# Editing a nanobody against a Rhodospirillaceae toxin

The binder covers a mostly helical surface on a toxin from a Rhodospirillaceae bacterium. Greasy and aromatic side chains lie there among charged ones, with strand residues also contributing. The binder is a nanobody of 112 residues.

Target sequence, possibly one domain of the toxin: MPKFSLSKQAKSDVLNIARYTLDQFGVKQARSYHNDMDECFMGLSENPKLGKCIDYIRKGYRQYNHKSHIIFYKIEEPGIFIIRVLHKSADVLLHL

Starting nanobody: EVQLVESGGGLVQAGGSLRLSCVASGITLSTNGNAWYRQPPGNERDWVATIGRLFDLYADSVKGRFTVSRDNAKNTLYLQMNSLEPEDTATYYCWDDKNEIWGQGTLVTVSS

This is the structural model for those sequences.
């Protein structure tokens, strides 16, 4: 079965975005964010090559744009390992 | 029939602990989006905690004291409440986001 796991940093990334969403928009929007990201990660685990190869930054890494964020991950049988979830305006080299 | 049934409420002294249970029937809780709410006497229903596969969320007033969890084999959502304060006195409700249903509630009274 395809599956995903998150790095310690990625867990922090998604939680911080959710807390920001909760503070700014309320619990309904934070739950919607959670469900949306969970679906996205499952979709990537089922089709891991959807993200663009970024070997020129880090060998084996891929990136996938999702709304205002970029998901950085690598393929790990039988699925994927989520490395970071960064805002798309963030400096990738600084935060990877 | 689709039901959520809360239990575990009661009278407890400040500083004490309780664990609430929410048993679901007719639906499966292993999906995303289950929550606890509470309604203090004479007040509106307030959000307490939400369980999620990626992370759990807590209202600021309960963060660090309450823990939400789920037992999929028993189709049961839990709320562990530690370091209870009189301000935690309320009827506690289970909510299922997918089916948009409430439980009947369980009363928690925290005495000083």

Every structure and outcome here is predicted, and none comes from a binding measurement. Positions count sequentially along each chain, without an antibody numbering scheme.

At the start, the binder's CDR2 loop lays R53, L54 and F55 around target H34. Binder N32 in CDR1 hydrogen-bonds to target D38, binder D97 in CDR3 pairs with target R31, and framework W47 rests on target L22 and V27. Each variant edits the binder and is compared with the baseline, the best design so far.

## 1. Positions 55 and 58

What happens in CDR2 with F to Y at position 55 and Y to F at position 58?

Prediction: The variant ranks worse. Tyrosine 55 keeps target V14, L15, A18 and H34 but loses Y33. Position 58 gives up a faint contact with target L22, while binder N32 gains a hydrogen bond to target N35. A hydroxyl may suit the greasy patch at 55 poorly, but neither edit is tested alone.

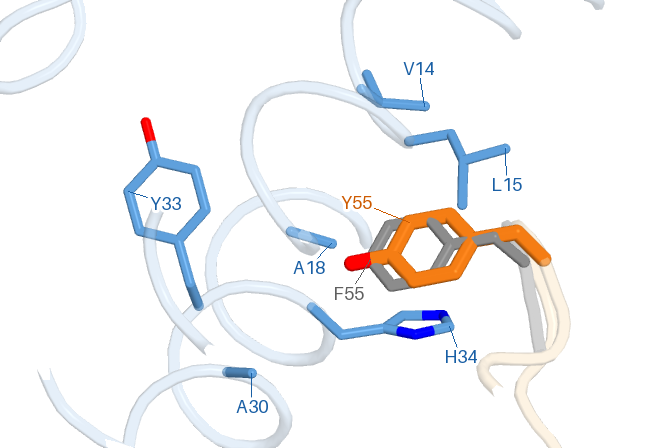
F to Y at position 55 near target V14, L15, A18, Y33 and H34, with the old side chain gray, the new one orange and target residues blue. The close-ups each come from a single predicted structure, whose polar contacts are dashed; the description keeps to bonds found in a majority of the models.

## 2. Position 54

How does L to Y at position 54 fare?

Prediction: It scores far below the baseline. Leucine nestles among target F4, H34, M37, D38 and F41, and its backbone hydrogen-bonds to H34. With tyrosine, no reliable binding arrangement emerges, perhaps because the ring is too long for this pocket.

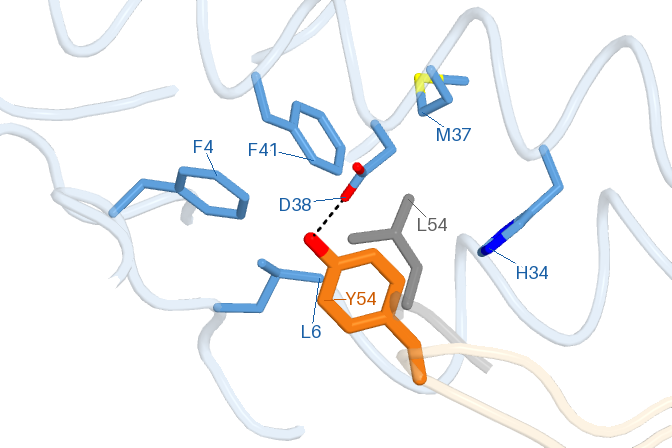
L to Y at position 54, with target F4, H34, M37, D38 and F41.

## 3. Positions 34 and 56

What follows from N to M at position 34 in CDR1 and D to S at position 56 in CDR2?

Prediction: The pair is predicted to improve binding and becomes the baseline. Position 34 makes no lasting target contact either way, and 56 still only grazes target L15. Binder L57, however, now rests against target A18. Removing a charge beside a greasy patch may help, but the credit cannot be divided between the edits.

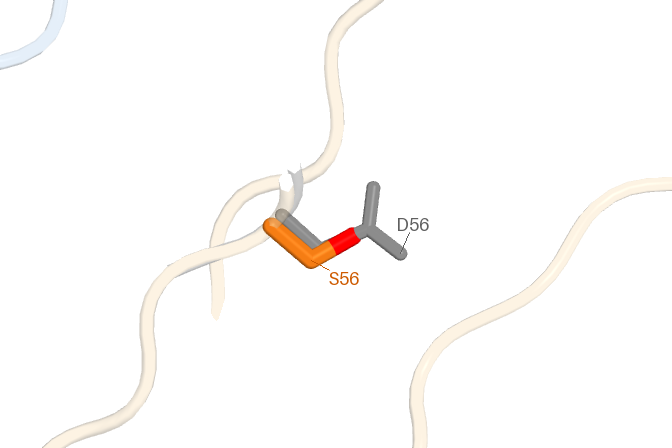
D to S at position 56, with no target residue near enough to draw.

## 4. Position 53

What does R to L at position 53 do?

Prediction: This variant ranks far worse. Leucine keeps the contact with target M42 but cannot form arginine's salt bridge to target D38. The backbone hydrogen bonds from binder 53 and 54 to target H34 vanish, as does binder N32's bond to D38. New bonds form, including some to target R31, but apparently cannot replace the charge pair and the loop placement it supports.

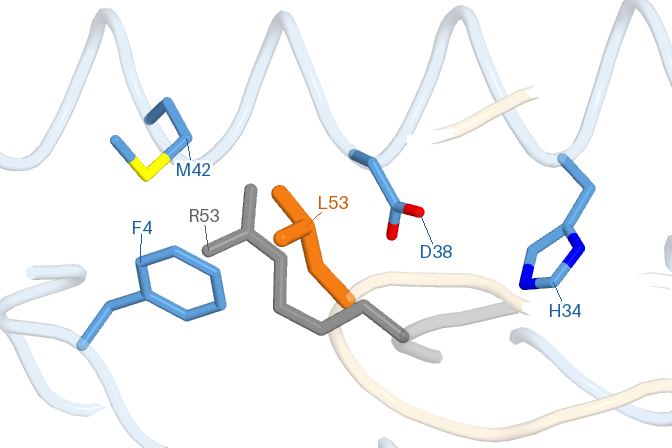
R to L at position 53, with target F4, H34, D38 and M42.

## 5. Position 32

Does N to T at position 32 matter?

Prediction: The variant scores level with the baseline, which stays. Asparagine leans on target H34 and hydrogen-bonds to D38, whereas threonine only brushes target H34 and N35. That bond seems dispensable, possibly because binder R53 already engages D38.

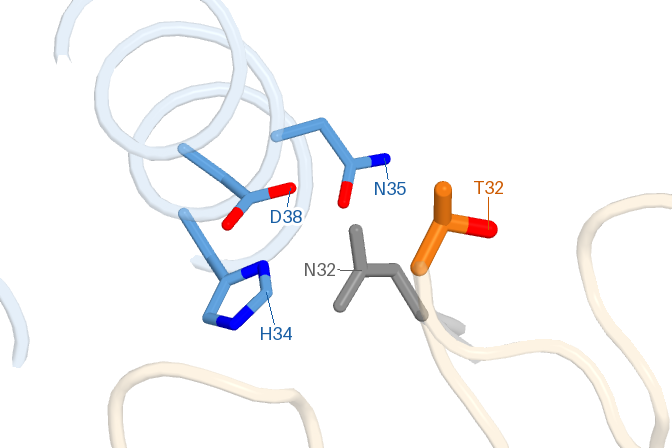
N to T at position 32, with target H34, N35 and D38.

## 6. Position 52

What comes of G to Y at position 52 in CDR2?

Prediction: The edit is predicted to impair binding. Glycine scarcely reaches target H34, while tyrosine presses on target R31 and H34. Despite other added contacts, binder R53 loses its backbone bond to H34, binder N32 leaves H34, and binder L54 trades target F4 for L6. The bulk probably displaces well-placed neighbours.

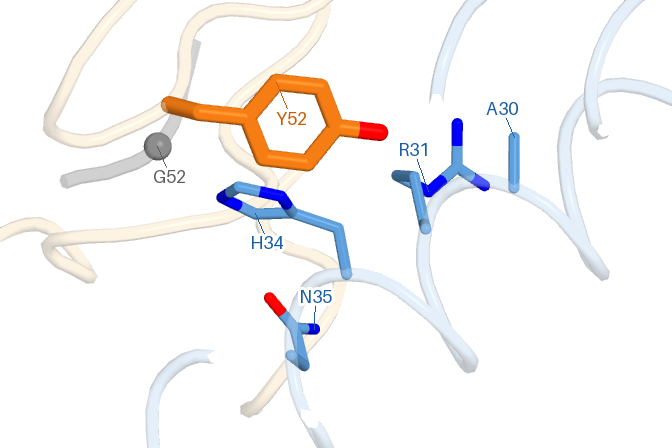
G to Y at position 52, with target A30, R31, H34 and N35.

## 7. Position 54

How does L to W at position 54 compare?

Prediction: It falls far below the baseline. Tryptophan retains target F4 and H34, reaches L6 and hydrogen-bonds to D38, but loses leucine's packing against M37, D38 and F41. Together with the tyrosine result, this suggests a pocket that suits a compact aliphatic side chain better than a large ring.

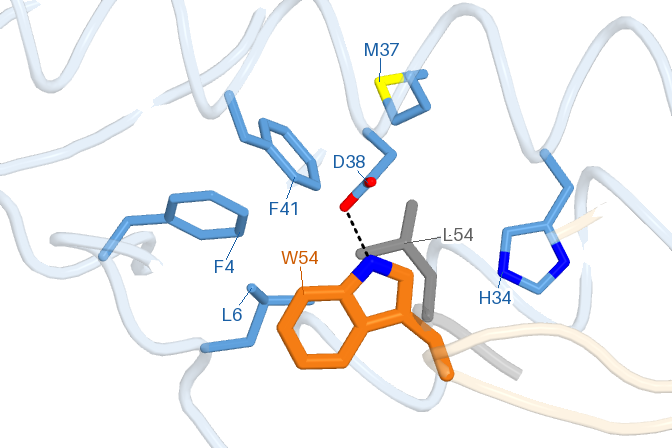
L to W at position 54, with target F4, L6, H34, M37, D38 and F41.

## 8. Positions 50 and 52

What about T to I at position 50 with G to L at position 52?

Prediction: The pair ranks far worse. Position 50 shifts from target R31 to L22 and V27, and leucine 52 lies against target R31 and H34. Binder L54 loses target M37, and binder N32 loses H34. Crowding at 52 would fit variant 6, though the edit at 50 may also contribute.

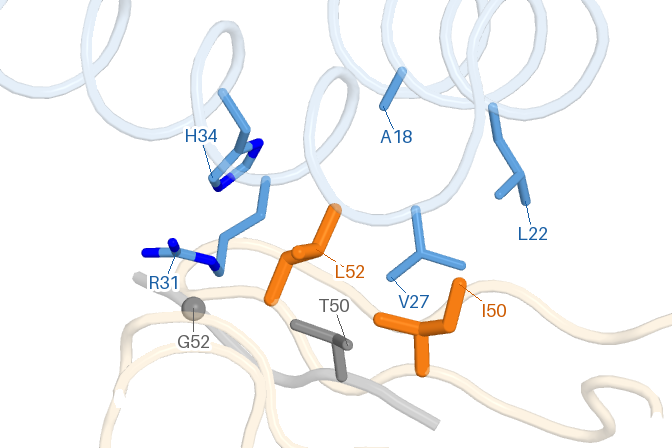
T to I at position 50 and G to L at position 52, with target A18, L22, V27, R31 and H34.

## 9. Position 97

What is the effect of D to N at position 97?

Prediction: The edit is predicted to impair binding greatly. Asparagine still touches target R31 but cannot make aspartate's salt bridge. The two side chains are nearly the same shape, so the negative charge is probably what counts.

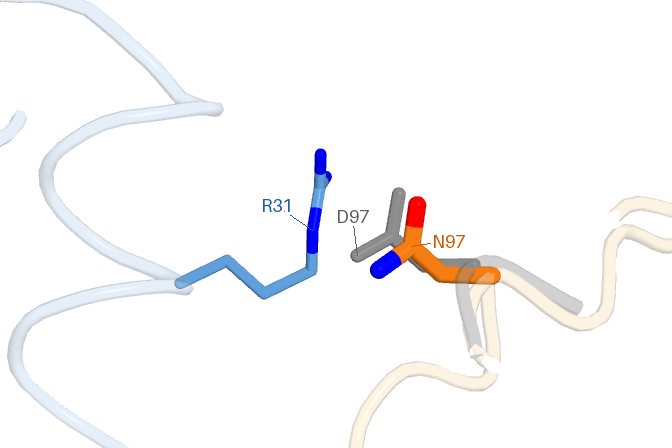
D to N at position 97, with target R31.

## 10. Positions 29 and 32

How does CDR1 respond to L to I at position 29 with N to T at position 32?

Prediction: The ranking is essentially unchanged, and the baseline stays. Position 29 has no stable target contact in either form. Threonine 32 lets go of target H34 and D38, again at no evident cost.

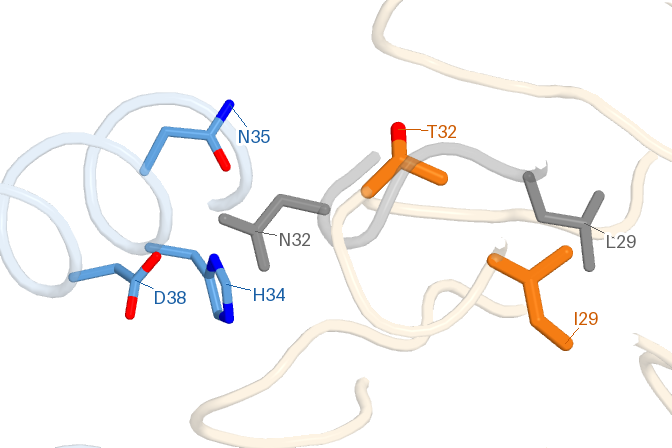
L to I at position 29 and N to T at position 32, with target H34, N35 and D38.

## 11. Position 33

What happens with G to V at position 33 in CDR1?

Prediction: The variant scores above the baseline and replaces it. Glycine only skims target R31, while valine sits against both R31 and H34. Binder D97 gains a hydrogen bond to target N35. Binder N32 releases target H34 and D38, and binder T50 releases R31. A small branched side chain plausibly fills a gap beside the arginine's hydrocarbon stem, outweighing those losses.

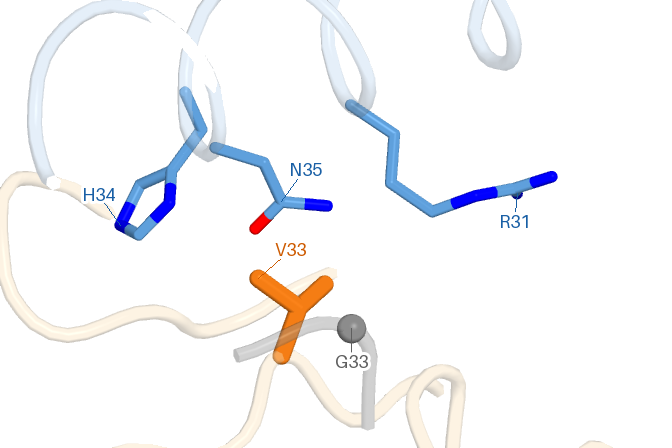
G to V at position 33, with target R31, H34 and N35.

## 12. Positions 99 and 100

What do N to F at position 99 and E to Q at position 100 bring to CDR3?

Prediction: The variant ranks about the same and is not kept. Neither position holds a target contact before or after, so the added ring and the removed charge seem to have nothing to act on.

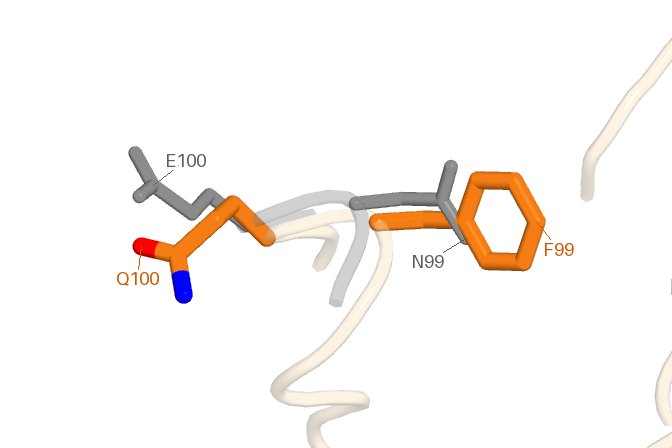
N to F at position 99 and E to Q at position 100, with no target residue in drawing range.

## 13. Position 32

With valine at 33, how does N to T at position 32 fare?

Prediction: It scores level, leaving the baseline in place. Asparagine has already withdrawn from the target, and threonine makes no lasting contact either.

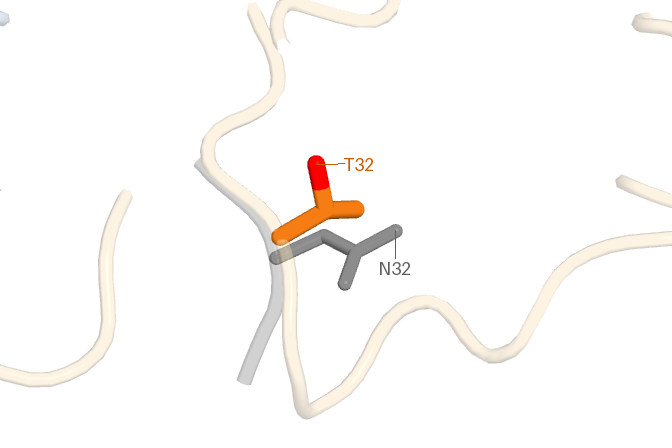
N to T at position 32, with no target residue close enough to show.

## 14. Position 100

What does E to Q at position 100 do alone?

Prediction: Modelled binding is about the same, and the edit is dropped. Unlike binder D97, this acid has no steady partner on the target, which likely explains why its charge is expendable.

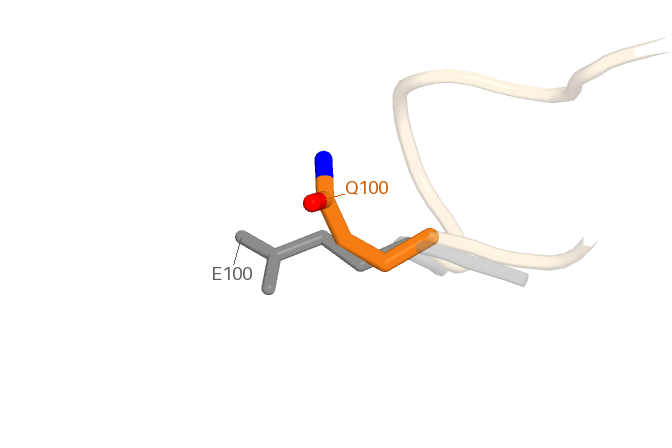
E to Q at position 100, with no target residue near enough to draw.

## 15. Position 99

And N to F at position 99 alone?

Prediction: The variant ranks alongside the baseline, which stands. Neither side chain settles on the target. Binder F55 picks up target L15, with no evident benefit.

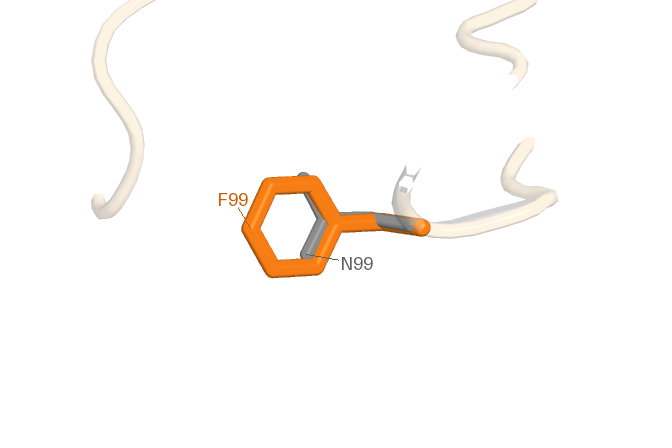
N to F at position 99, with no target residue in drawing range.

## 16. Position 55

What follows from F to T at position 55?

Prediction: The variant scores far below the baseline. Phenylalanine spans target V14, A18, Y33 and H34. With threonine, the binder docks differently and position 55 meets target L93. The large nonpolar ring appears to anchor the original arrangement.

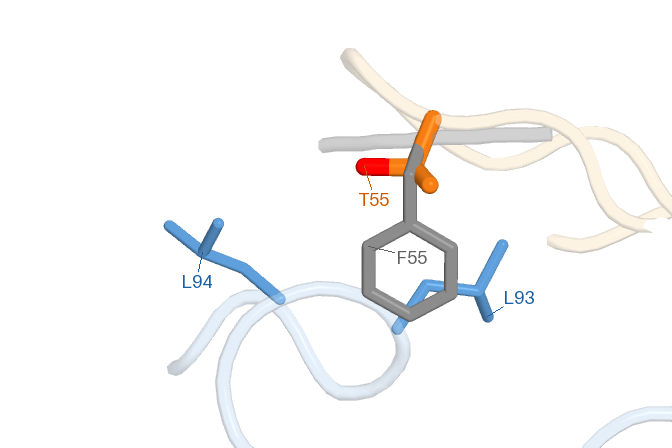
F to T at position 55, with the old binder overlaid on the new pose and target L93 and L94 drawn.

## 17. Position 57

How does L to V at position 57 in CDR2 compare?

Prediction: It ranks far worse. Leucine lies against target A18 and R19, while valine only grazes target L15, A18, R19 and L22. Being one carbon shorter and branched nearer the backbone, it probably lacks the reach to pack firmly.

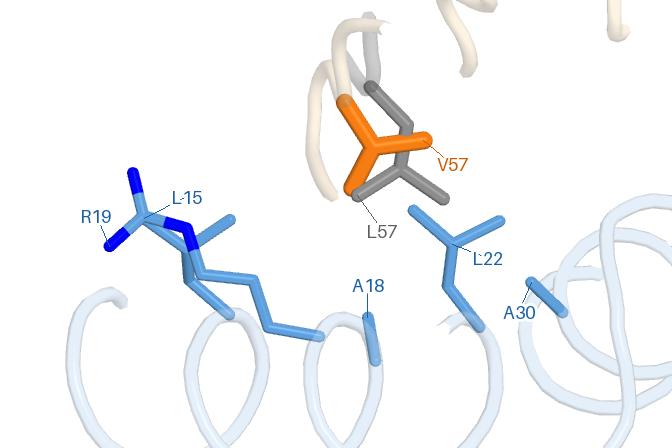
L to V at position 57, with target L15, A18, R19, L22 and A30.

## 18. Positions 28 and 29

What comes of T to I at position 28 with L to V at position 29?

Prediction: The pair scores about the same and is not adopted. Neither CDR1 position engages the target in either form, although binder F55 again picks up target L15.

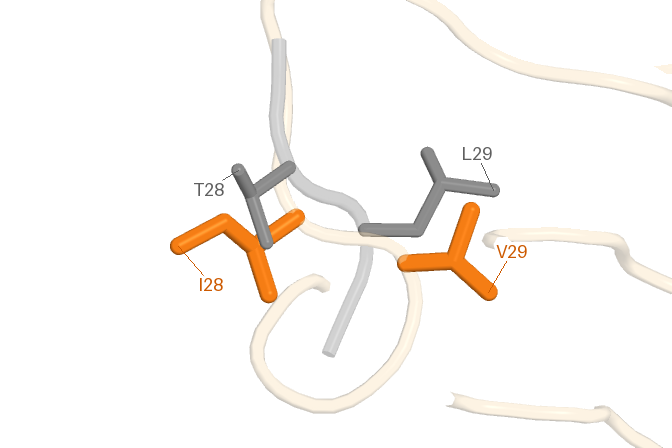
T to I at position 28 and L to V at position 29, with no target residue close enough to show.

## 19. Positions 29 and 99

What about L to V at position 29 with N to F at position 99?

Prediction: The ranking hardly moves, and the baseline stays. Both positions remain without stable target contacts, consistent with their earlier variants.

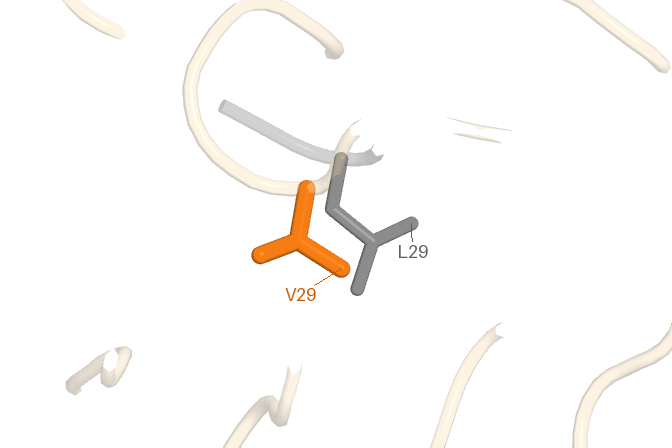
L to V at position 29, with no target residue near enough to draw.

## The resulting design

The best design is variant 11, carrying G to V at position 33, N to M at position 34 and D to S at position 56. It ranks far better than the start, and its interface is predicted with confidence.

Final nanobody: EVQLVESGGGLVQAGGSLRLSCVASGITLSTNVMAWYRQPPGNERDWVATIGRLFSLYADSVKGRFTVSRDNAKNTLYLQMNSLEPEDTATYYCWDDKNEIWGQGTLVTVSS

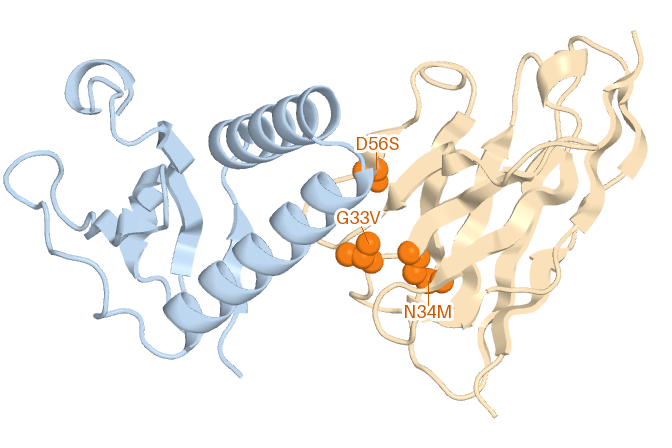
The whole final complex, with the target pale blue, the binder pale orange and side chains that differ from the start as orange spheres.

## What this target wants

The predictions favor a hydrophobic CDR2 fitted closely to the helical surface. Binder 54 suits leucine, in the pocket of target F4, H34, M37 and F41. Binder 55 suits phenylalanine, across target V14, A18, Y33 and H34, and binder 57 suits leucine's reach to target A18 and R19. Framework W47 covers target L22 and V27, though no variant tests it.

They also favor two charge pairs, binder R53 with target D38 and binder D97 with target R31, along with valine at binder 33 against target R31 and H34. Methionine at 34 and serine at 56 are supported only as a pair.

The edits to avoid, on these predictions, are those that remove either salt bridge, add bulk at binder 52, put large rings at 54, or shrink 55 or 57. The edits tried at binder 28, 29, 32, 99 and 100 make little difference.